A nanobody against a RelE/ParE family toxin

The surface this nanobody covers on its target, a bacterial RelE/ParE family toxin from a type II toxin-antitoxin system, is built from helices and the loops beside them. Arginines and an aspartate share it with a patch of nonpolar side chains. All structures and binding effects described here come from computer modelling, and none has been measured.

The target sequence, which may be a single domain of the protein, is: MIKSFRDQETQKVFSRQRSRKLPPDIQQVAYRKLRMLSNAQTLADLRIPPANRLEKLAGDRAGQYSIRINDQWRICFEWHDGGAYKVEIVDYH

The starting nanobody is: EVQLVESGGGVVQPGGSLRLSCVASRIIVSERLMAWYRQTPGNQRDWLATIYRNGFTYYADSVKGRFTVSRDNAKNTVYLQMNSLRPEDTALYYCRDGDDDYWGQGTLVTVSS

Folding the sequences together gives this model.
């Protein structure tokens, strides 16, 4: 379950509103991945499908996890008590 | 030990339909993330579809709109309804318990004219 978003653009995509700040070509995939995140009960649920490439992040994003939208874009989040917090679509070029 | 038993495979013509079943023992399918995969000889298993504990479903692009995953909690069974089958859907189909990485033995689907 998604408990909070880090920014308005990610919240717009999850609410099926078009973001003018994010590339239009990633928003449908991002929506589908956000739905996966919202419906996951455990962090391990996100390992399927394997293309999510669930990853624990380090450095400036220590304490976060990510799943991939594509080779460049990811959804980053914190995971606590069966929920995702501070969910954010991030450019990882 | 957990057992997953797939059935419903067979030979079908292009454009045809099949429904695969996965009967589980020693787990409750409604309490697990359950998934379908398929494999052709010499290749890795390809993920096809997932059904989450709350009933949310998600599909690979290659099968979206043609395949439907569902379950019957009373029968402890997960289904894969396959419509508009194509020769490239010919494969061994596996059911998977994603929580504990248990797999079935597979059921063969052959799509040929």
């Amino acid at each position: 379950m998604i408990k909070s978003f880090r920014d308005q653009e990610t919240q717009k995509v999850f609410s099926r509103q078009r973001s003018r700040k994010l590339p239009p070509d990633i928003q449908q995939v991002a929506y589908r991945k956000l739905r996966m995140l919202s419906n996951a009960q455990t962090l391990a649920d996100l390992r399927i499908p394997p293309a999510n490439r669930l990853e624990k992040l380090a450095g400036d994003r220590a304490g976060q996890y990510s799943i991939r939208i594509n080779d460049q874009w990811r959804i980053c989040f914190e995971w606590h008590d069966g929920g995702a917090y501070k969910v954010e679509i991030v450019d990882y070029h | 030990e957990v057992q997953l038993v797939e059935s419903g495979g067979g030979v079908v013509q292009p454009g045809g339909s099949l429904r695969l079943s996965c009967v589980a023992s020693r787990i409750i399918v409604s309490e697990r993330l359950m998934a379908w995969y398929r494999q052709t000889p010499g290749n890795q298993r390809d993920w096809l579809a997932t059904i989450y504990r709350n009933g949310f479903t998600y599909y690979a692009d290659s099968v979206k709109g043609r395949f439907t995953v569902s379950r019957d909690n009373a029968k402890n069974t997960v289904y894969l309804q396959m419509n508009s089958l194509r020769p490239e859907d010919t494969a061994l189909y596996y059911c998977r318990d994603g929580d504990d990485d248990y797999w079935g033995q597979g059921t063969l689907v052959t799509v040929s004219s």

Numbering runs sequentially along each chain and follows no antibody scheme. In the starting model, CDR2 supplies most of the contacts, lying across target Arg32, Arg35, Met36, Asn39, Ala40 and Gln41. CDR1, CDR3 and the framework reach target Asp45, Ile48 and Pro49, and framework Asp61 pairs with target Arg32. Each mutant carries one substitution in the nanobody and is compared with the parent, the best design up to that point.

When p.Leu33Lys is introduced in CDR1, the predicted complex is much weaker. Leu33 rests against target Asp45 and Ile48, whereas the mutant cannot be placed on the target with confidence. Lysine might in principle pair with the aspartate, but putting a charge beside the isoleucine probably costs more than that could return.

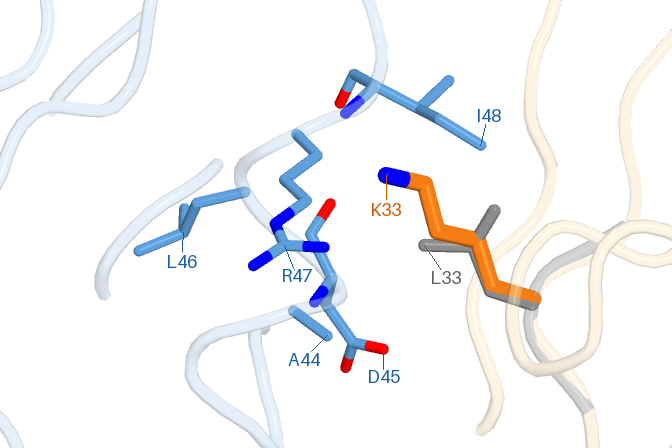
The p.Leu33Lys mutant laid onto the parent's pose near target Asp45, Arg47 and Ile48, with the old side chain gray, the new one orange and target residues blue. These views use one predicted model apiece and draw its polar contacts as dashes; the text follows the consensus of the predictions, so the two can differ.

The prediction for p.Thr50Ile, in CDR2, is weaker binding. Thr50 only grazes target Ile48, and isoleucine makes fuller contact with it. That looks like a good hydrophobic match, so the contacts do not explain the loss; the space may simply suit a smaller residue.

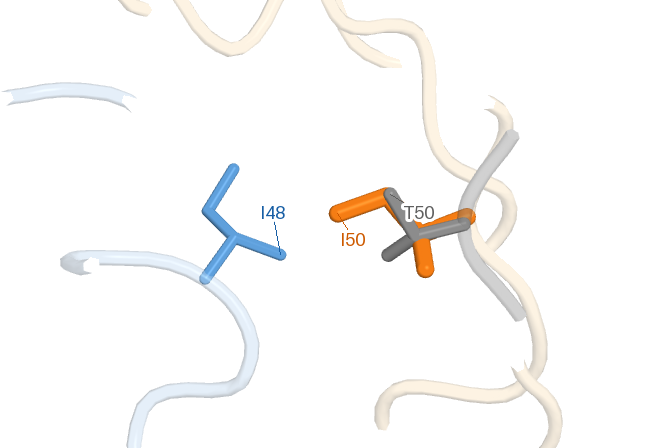
The p.Thr50Ile substitution beside target Ile48.

At first look, p.Tyr52Trp in CDR2 seems to hurt predicted binding. Tyr52 lies against target Met36, Asn39 and Ala40, and with tryptophan the model finds no reliable binding arrangement. The indole is larger and lacks the phenolic hydroxyl, and either difference could matter.

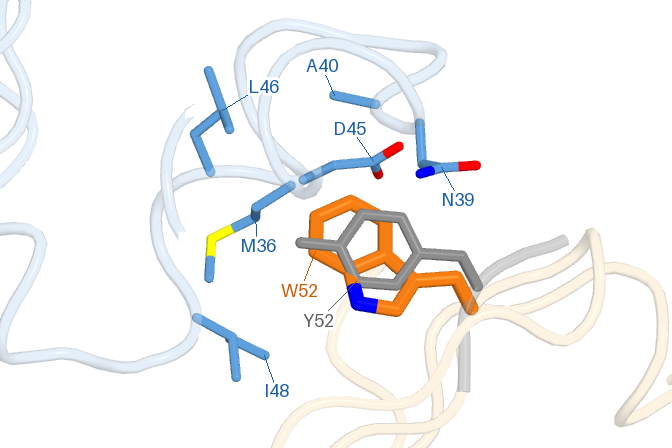
The p.Tyr52Trp substitution with target Met36, Asn39, Ala40 and Ile48.

With p.Arg96Tyr in CDR3, the modelled complex is about as tight as before. Tyrosine takes over the arginine's contact with target Ile48, while binder Tyr52 loses touch with target Met36. The positive charge appears dispensable, but the parent keeps Arg96.

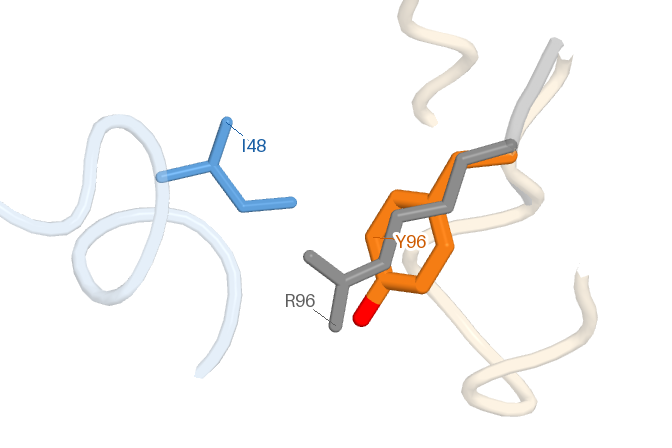
The p.Arg96Tyr substitution beside target Ile48.

On this prediction, p.Phe56Asp in CDR2 would make binding far weaker. The phenylalanine ring lies against target Arg35 and Asn39, and the aspartate mutant has no dependable docked position. A nearby arginine might seem to invite an acid, but a short carboxylate probably cannot replace the broad surface of the ring.

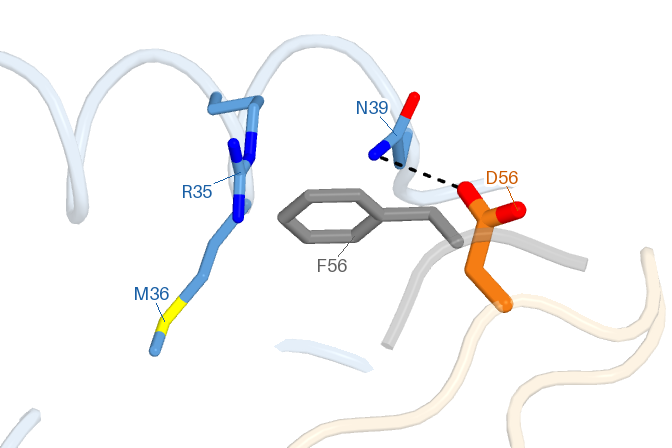
The p.Phe56Asp substitution with target Arg35, Met36 and Asn39.

The model suggests that p.Phe56Leu, at the same position, hurts binding badly. Leucine keeps the nonpolar character of the ring that meets target Arg35 and Asn39, yet its complex is also too uncertain to read. Taken with the aspartate result, this points to a need for a flat aromatic face, which can lie along arginine and amide side chains.

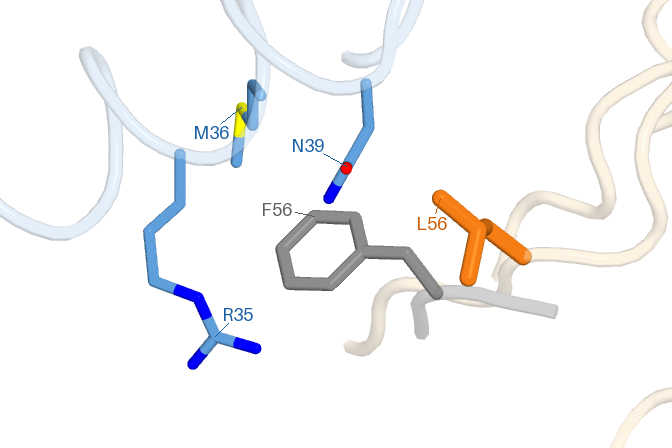
The p.Phe56Leu substitution with target Arg35, Met36 and Asn39.

When p.Tyr52Arg is introduced in CDR2, the computed complex is far weaker. No trustworthy pose replaces the tyrosine's fit against target Met36, Asn39 and Ala40. A flexible, charged side chain is probably a poor substitute for a ring on this uncharged patch.

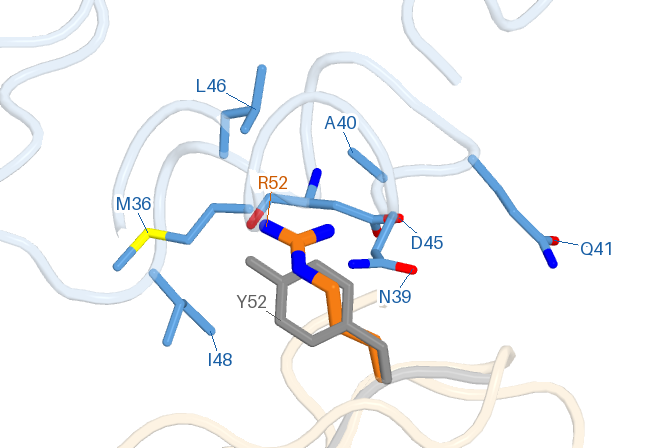
The p.Tyr52Arg mutant laid onto the parent's pose near target Met36, Asn39, Ala40 and Asp45.

By the model's reckoning, p.Tyr58Ser in CDR2 would make binding stronger. Tyr58 presses on target Arg32, Met36 and Pro49, while serine just brushes the first two. Binder Lys64 also no longer sits close to target Arg32, removing a pairing of like charges. Relief of that repulsion, or of crowding by the ring, may outweigh the lost contact. This mutant becomes the parent.

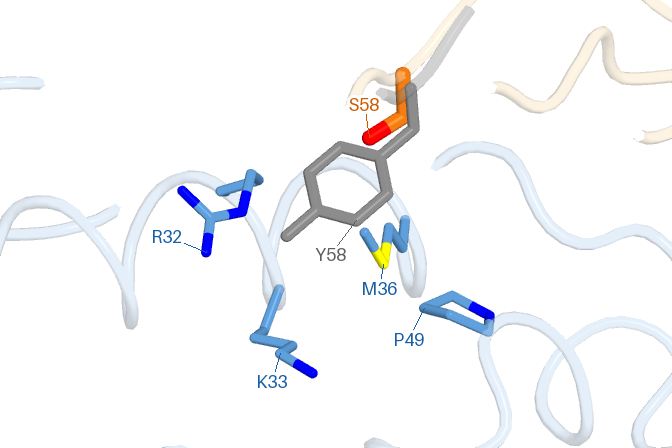
The p.Tyr58Ser substitution with target Arg32, Met36 and Pro49.

Next, p.Arg53Thr in CDR2 seems to hurt predicted binding severely. Arg53 runs along target Gln41 and forms a salt bridge with target Asp45, and the threonine mutant cannot be docked convincingly. Threonine has neither the reach nor the charge, so the bridge is plausibly an anchor.

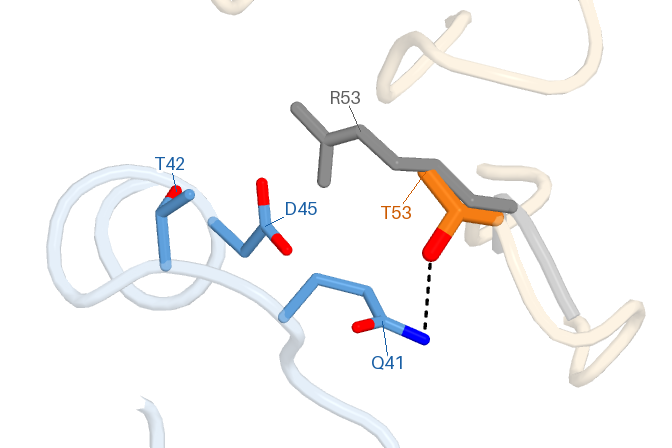
The p.Arg53Thr substitution with target Gln41, Thr42 and Asp45.

With p.Thr50Asp in CDR2, the predicted complex is much weaker. The threonine's glancing contact with target Ile48 gives way to an unresolved binding mode. Aspartate would likely have to shed water beside a hydrophobic residue. Since isoleucine also loses ground here, the position seems to prefer something small and neutral.

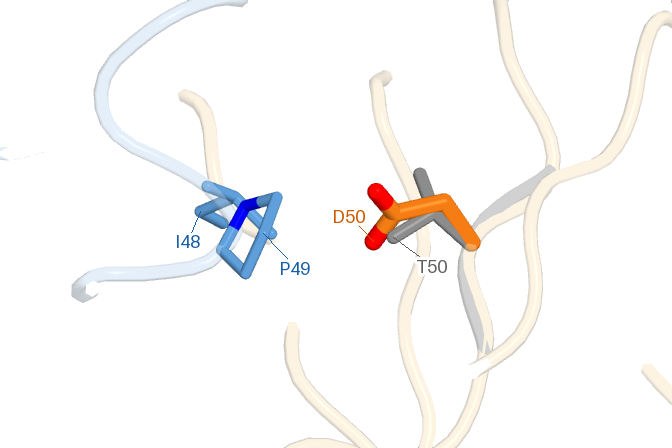
The p.Thr50Asp mutant laid onto the parent's pose near target Ile48 and Pro49.

In the calculation, p.Ser58Glu in CDR2 would weaken binding. Where serine skims target Arg32 and Met36, glutamate lies against Arg32 and makes a salt bridge with target Arg35. Those contacts look favorable and do not account for the result. With serine ahead of both tyrosine and glutamate, small size may be what counts.

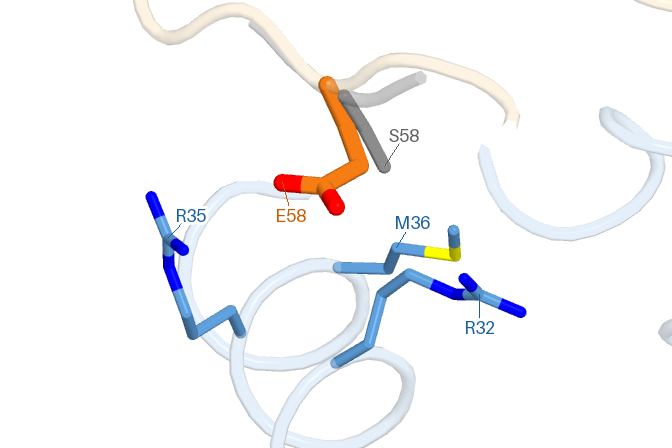
The p.Ser58Glu substitution with target Arg32, Arg35 and Met36.

A look at p.Tyr52Phe in CDR2 suggests that it hurts modelled binding. In this parent Tyr52 touches target Met36 and Asn39; phenylalanine keeps both and adds target Ala40. The hydroxyl is the only chemical difference, so it presumably contributes, although no hydrogen bond from it is evident.

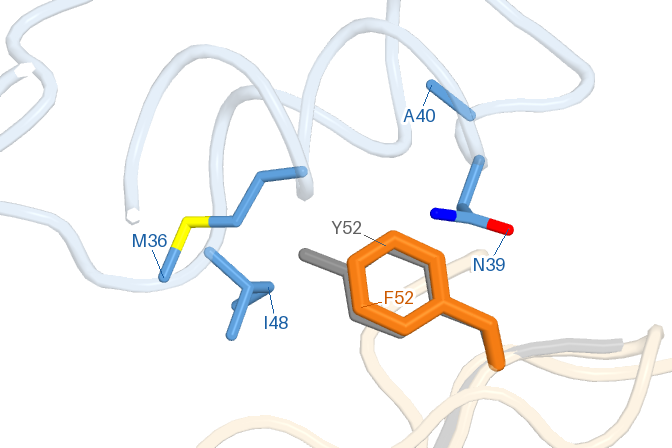
The p.Tyr52Phe substitution with target Met36, Asn39 and Ala40.

When p.Leu33Ile is introduced in CDR1, the predicted complex is essentially no different. Isoleucine keeps the contact with target Asp45 but not with target Ile48, and binder Tyr52 slips away from target Met36. Set beside the lysine result, this suggests that aliphatic character matters more than exact branching. Leu33 stays.

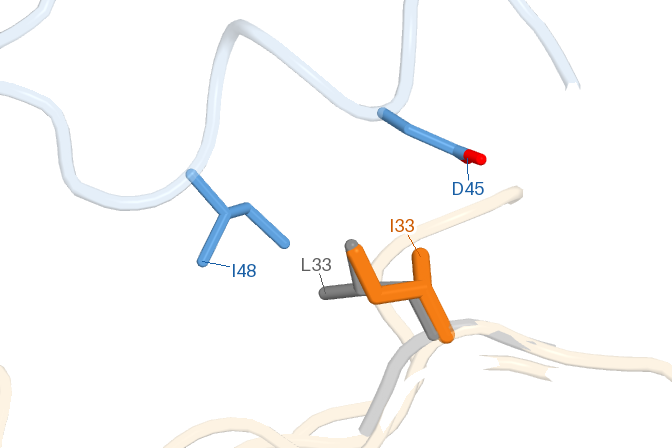
The p.Leu33Ile substitution with target Asp45 and Ile48.

On this prediction, p.Gly98Asp in CDR3 would make binding far weaker. Gly98 passes lightly over target Arg47 and Ile48, and the model cannot settle on a complex for the mutant. Despite the neighboring arginine, there may be no room for a side chain, or the loop may need glycine's backbone freedom.

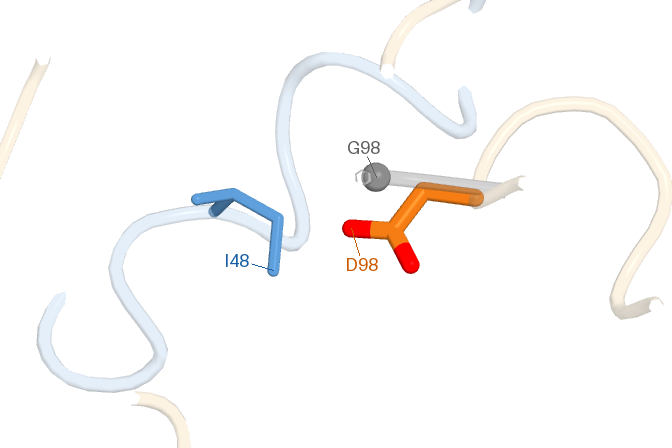
The p.Gly98Asp substitution beside target Ile48.

The model indicates that p.Arg96Phe in CDR3 helps binding. Phenylalanine contacts target Ile48 as arginine does, and the new interactions appear elsewhere in the loop: the backbone of binder Gly98 hydrogen bonds to target Arg47, and binder Asp101 forms a salt bridge with it. A nonpolar ring beside the isoleucine may let CDR3 settle closer. Tyrosine, tried in an earlier parent, brought no gain, so removing the charge may not be enough. This mutant becomes the parent.

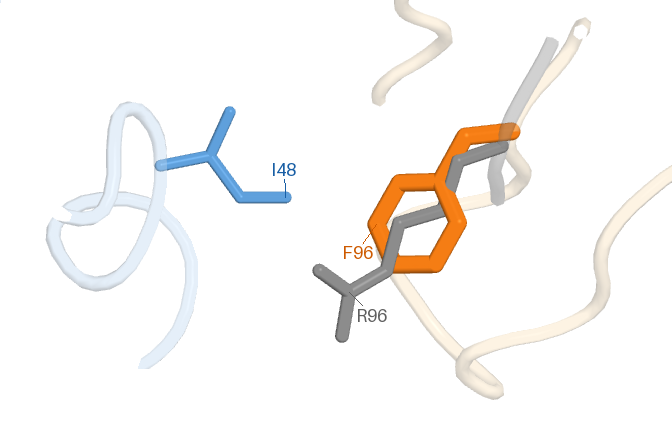
The p.Arg96Phe substitution beside target Ile48.

When p.Tyr52Trp is introduced into CDR2 of this parent, the computed complex is much weaker. Tyr52 here meets target Asn39 and Ala40, and tryptophan extends to target Met36 and Asp45 as well. Binder Phe56 also gains contact with Met36, but binder Lys64 returns to the vicinity of target Arg32. The added bulk may shift the nanobody into a poorer fit despite the extra contact, and the parent is retained.

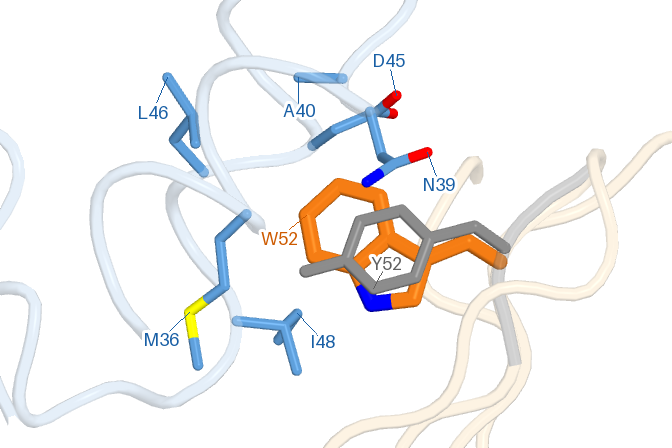
The p.Tyr52Trp substitution with target Met36, Asn39, Ala40 and Asp45.

The best design overall carries p.Tyr58Ser and p.Arg96Phe. It is predicted to bind far better than the starting nanobody, with moderate confidence in the modelled interface.

Its sequence is: EVQLVESGGGVVQPGGSLRLSCVASRIIVSERLMAWYRQTPGNQRDWLATIYRNGFTSYADSVKGRFTVSRDNAKNTVYLQMNSLRPEDTALYYCFDGDDDYWGQGTLVTVSS

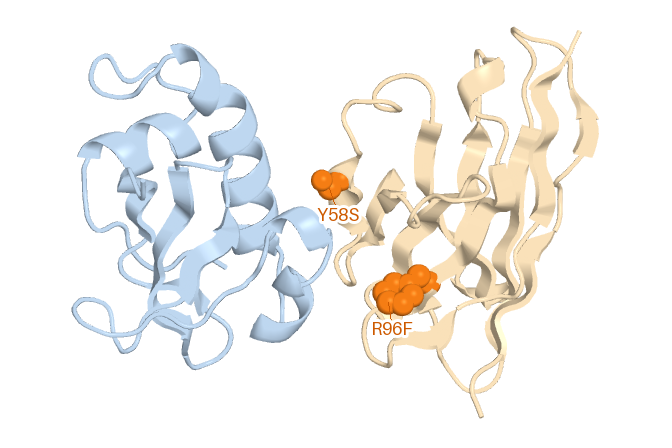
The whole final complex, with the target pale blue, the binder pale orange and the side chains changed by p.Tyr58Ser and p.Arg96Phe as orange spheres.

For this target, the predictions favor a binder that keeps its CDR2 core: tyrosine at 52 against target Asn39 and Ala40, arginine at 53 bridging to target Asp45, and an aromatic ring at 56 against target Arg35 and Asn39. Around target Ile48 they favor nonpolar side chains, with leucine or isoleucine at binder position 33 and phenylalanine at 96. Small residues do best at 50, 58 and 98, namely threonine, serine and glycine. The final model also has binder Asn54 hydrogen bonded to target Asn39, Trp47 and Tyr37 against target Pro49 and Pro50, and Asp61 and Asp101 paired with target Arg32 and Arg47, though none of these binder positions is tested by substitution. Nor is binder Asp99, which remains close to the like charge of target Asp45.

The predictions argue against new charges beside target Ile48, against replacing binder Tyr52 even with another aromatic, and against adding an acid merely because a target arginine is near. On this surface, more contact does not reliably mean stronger predicted binding.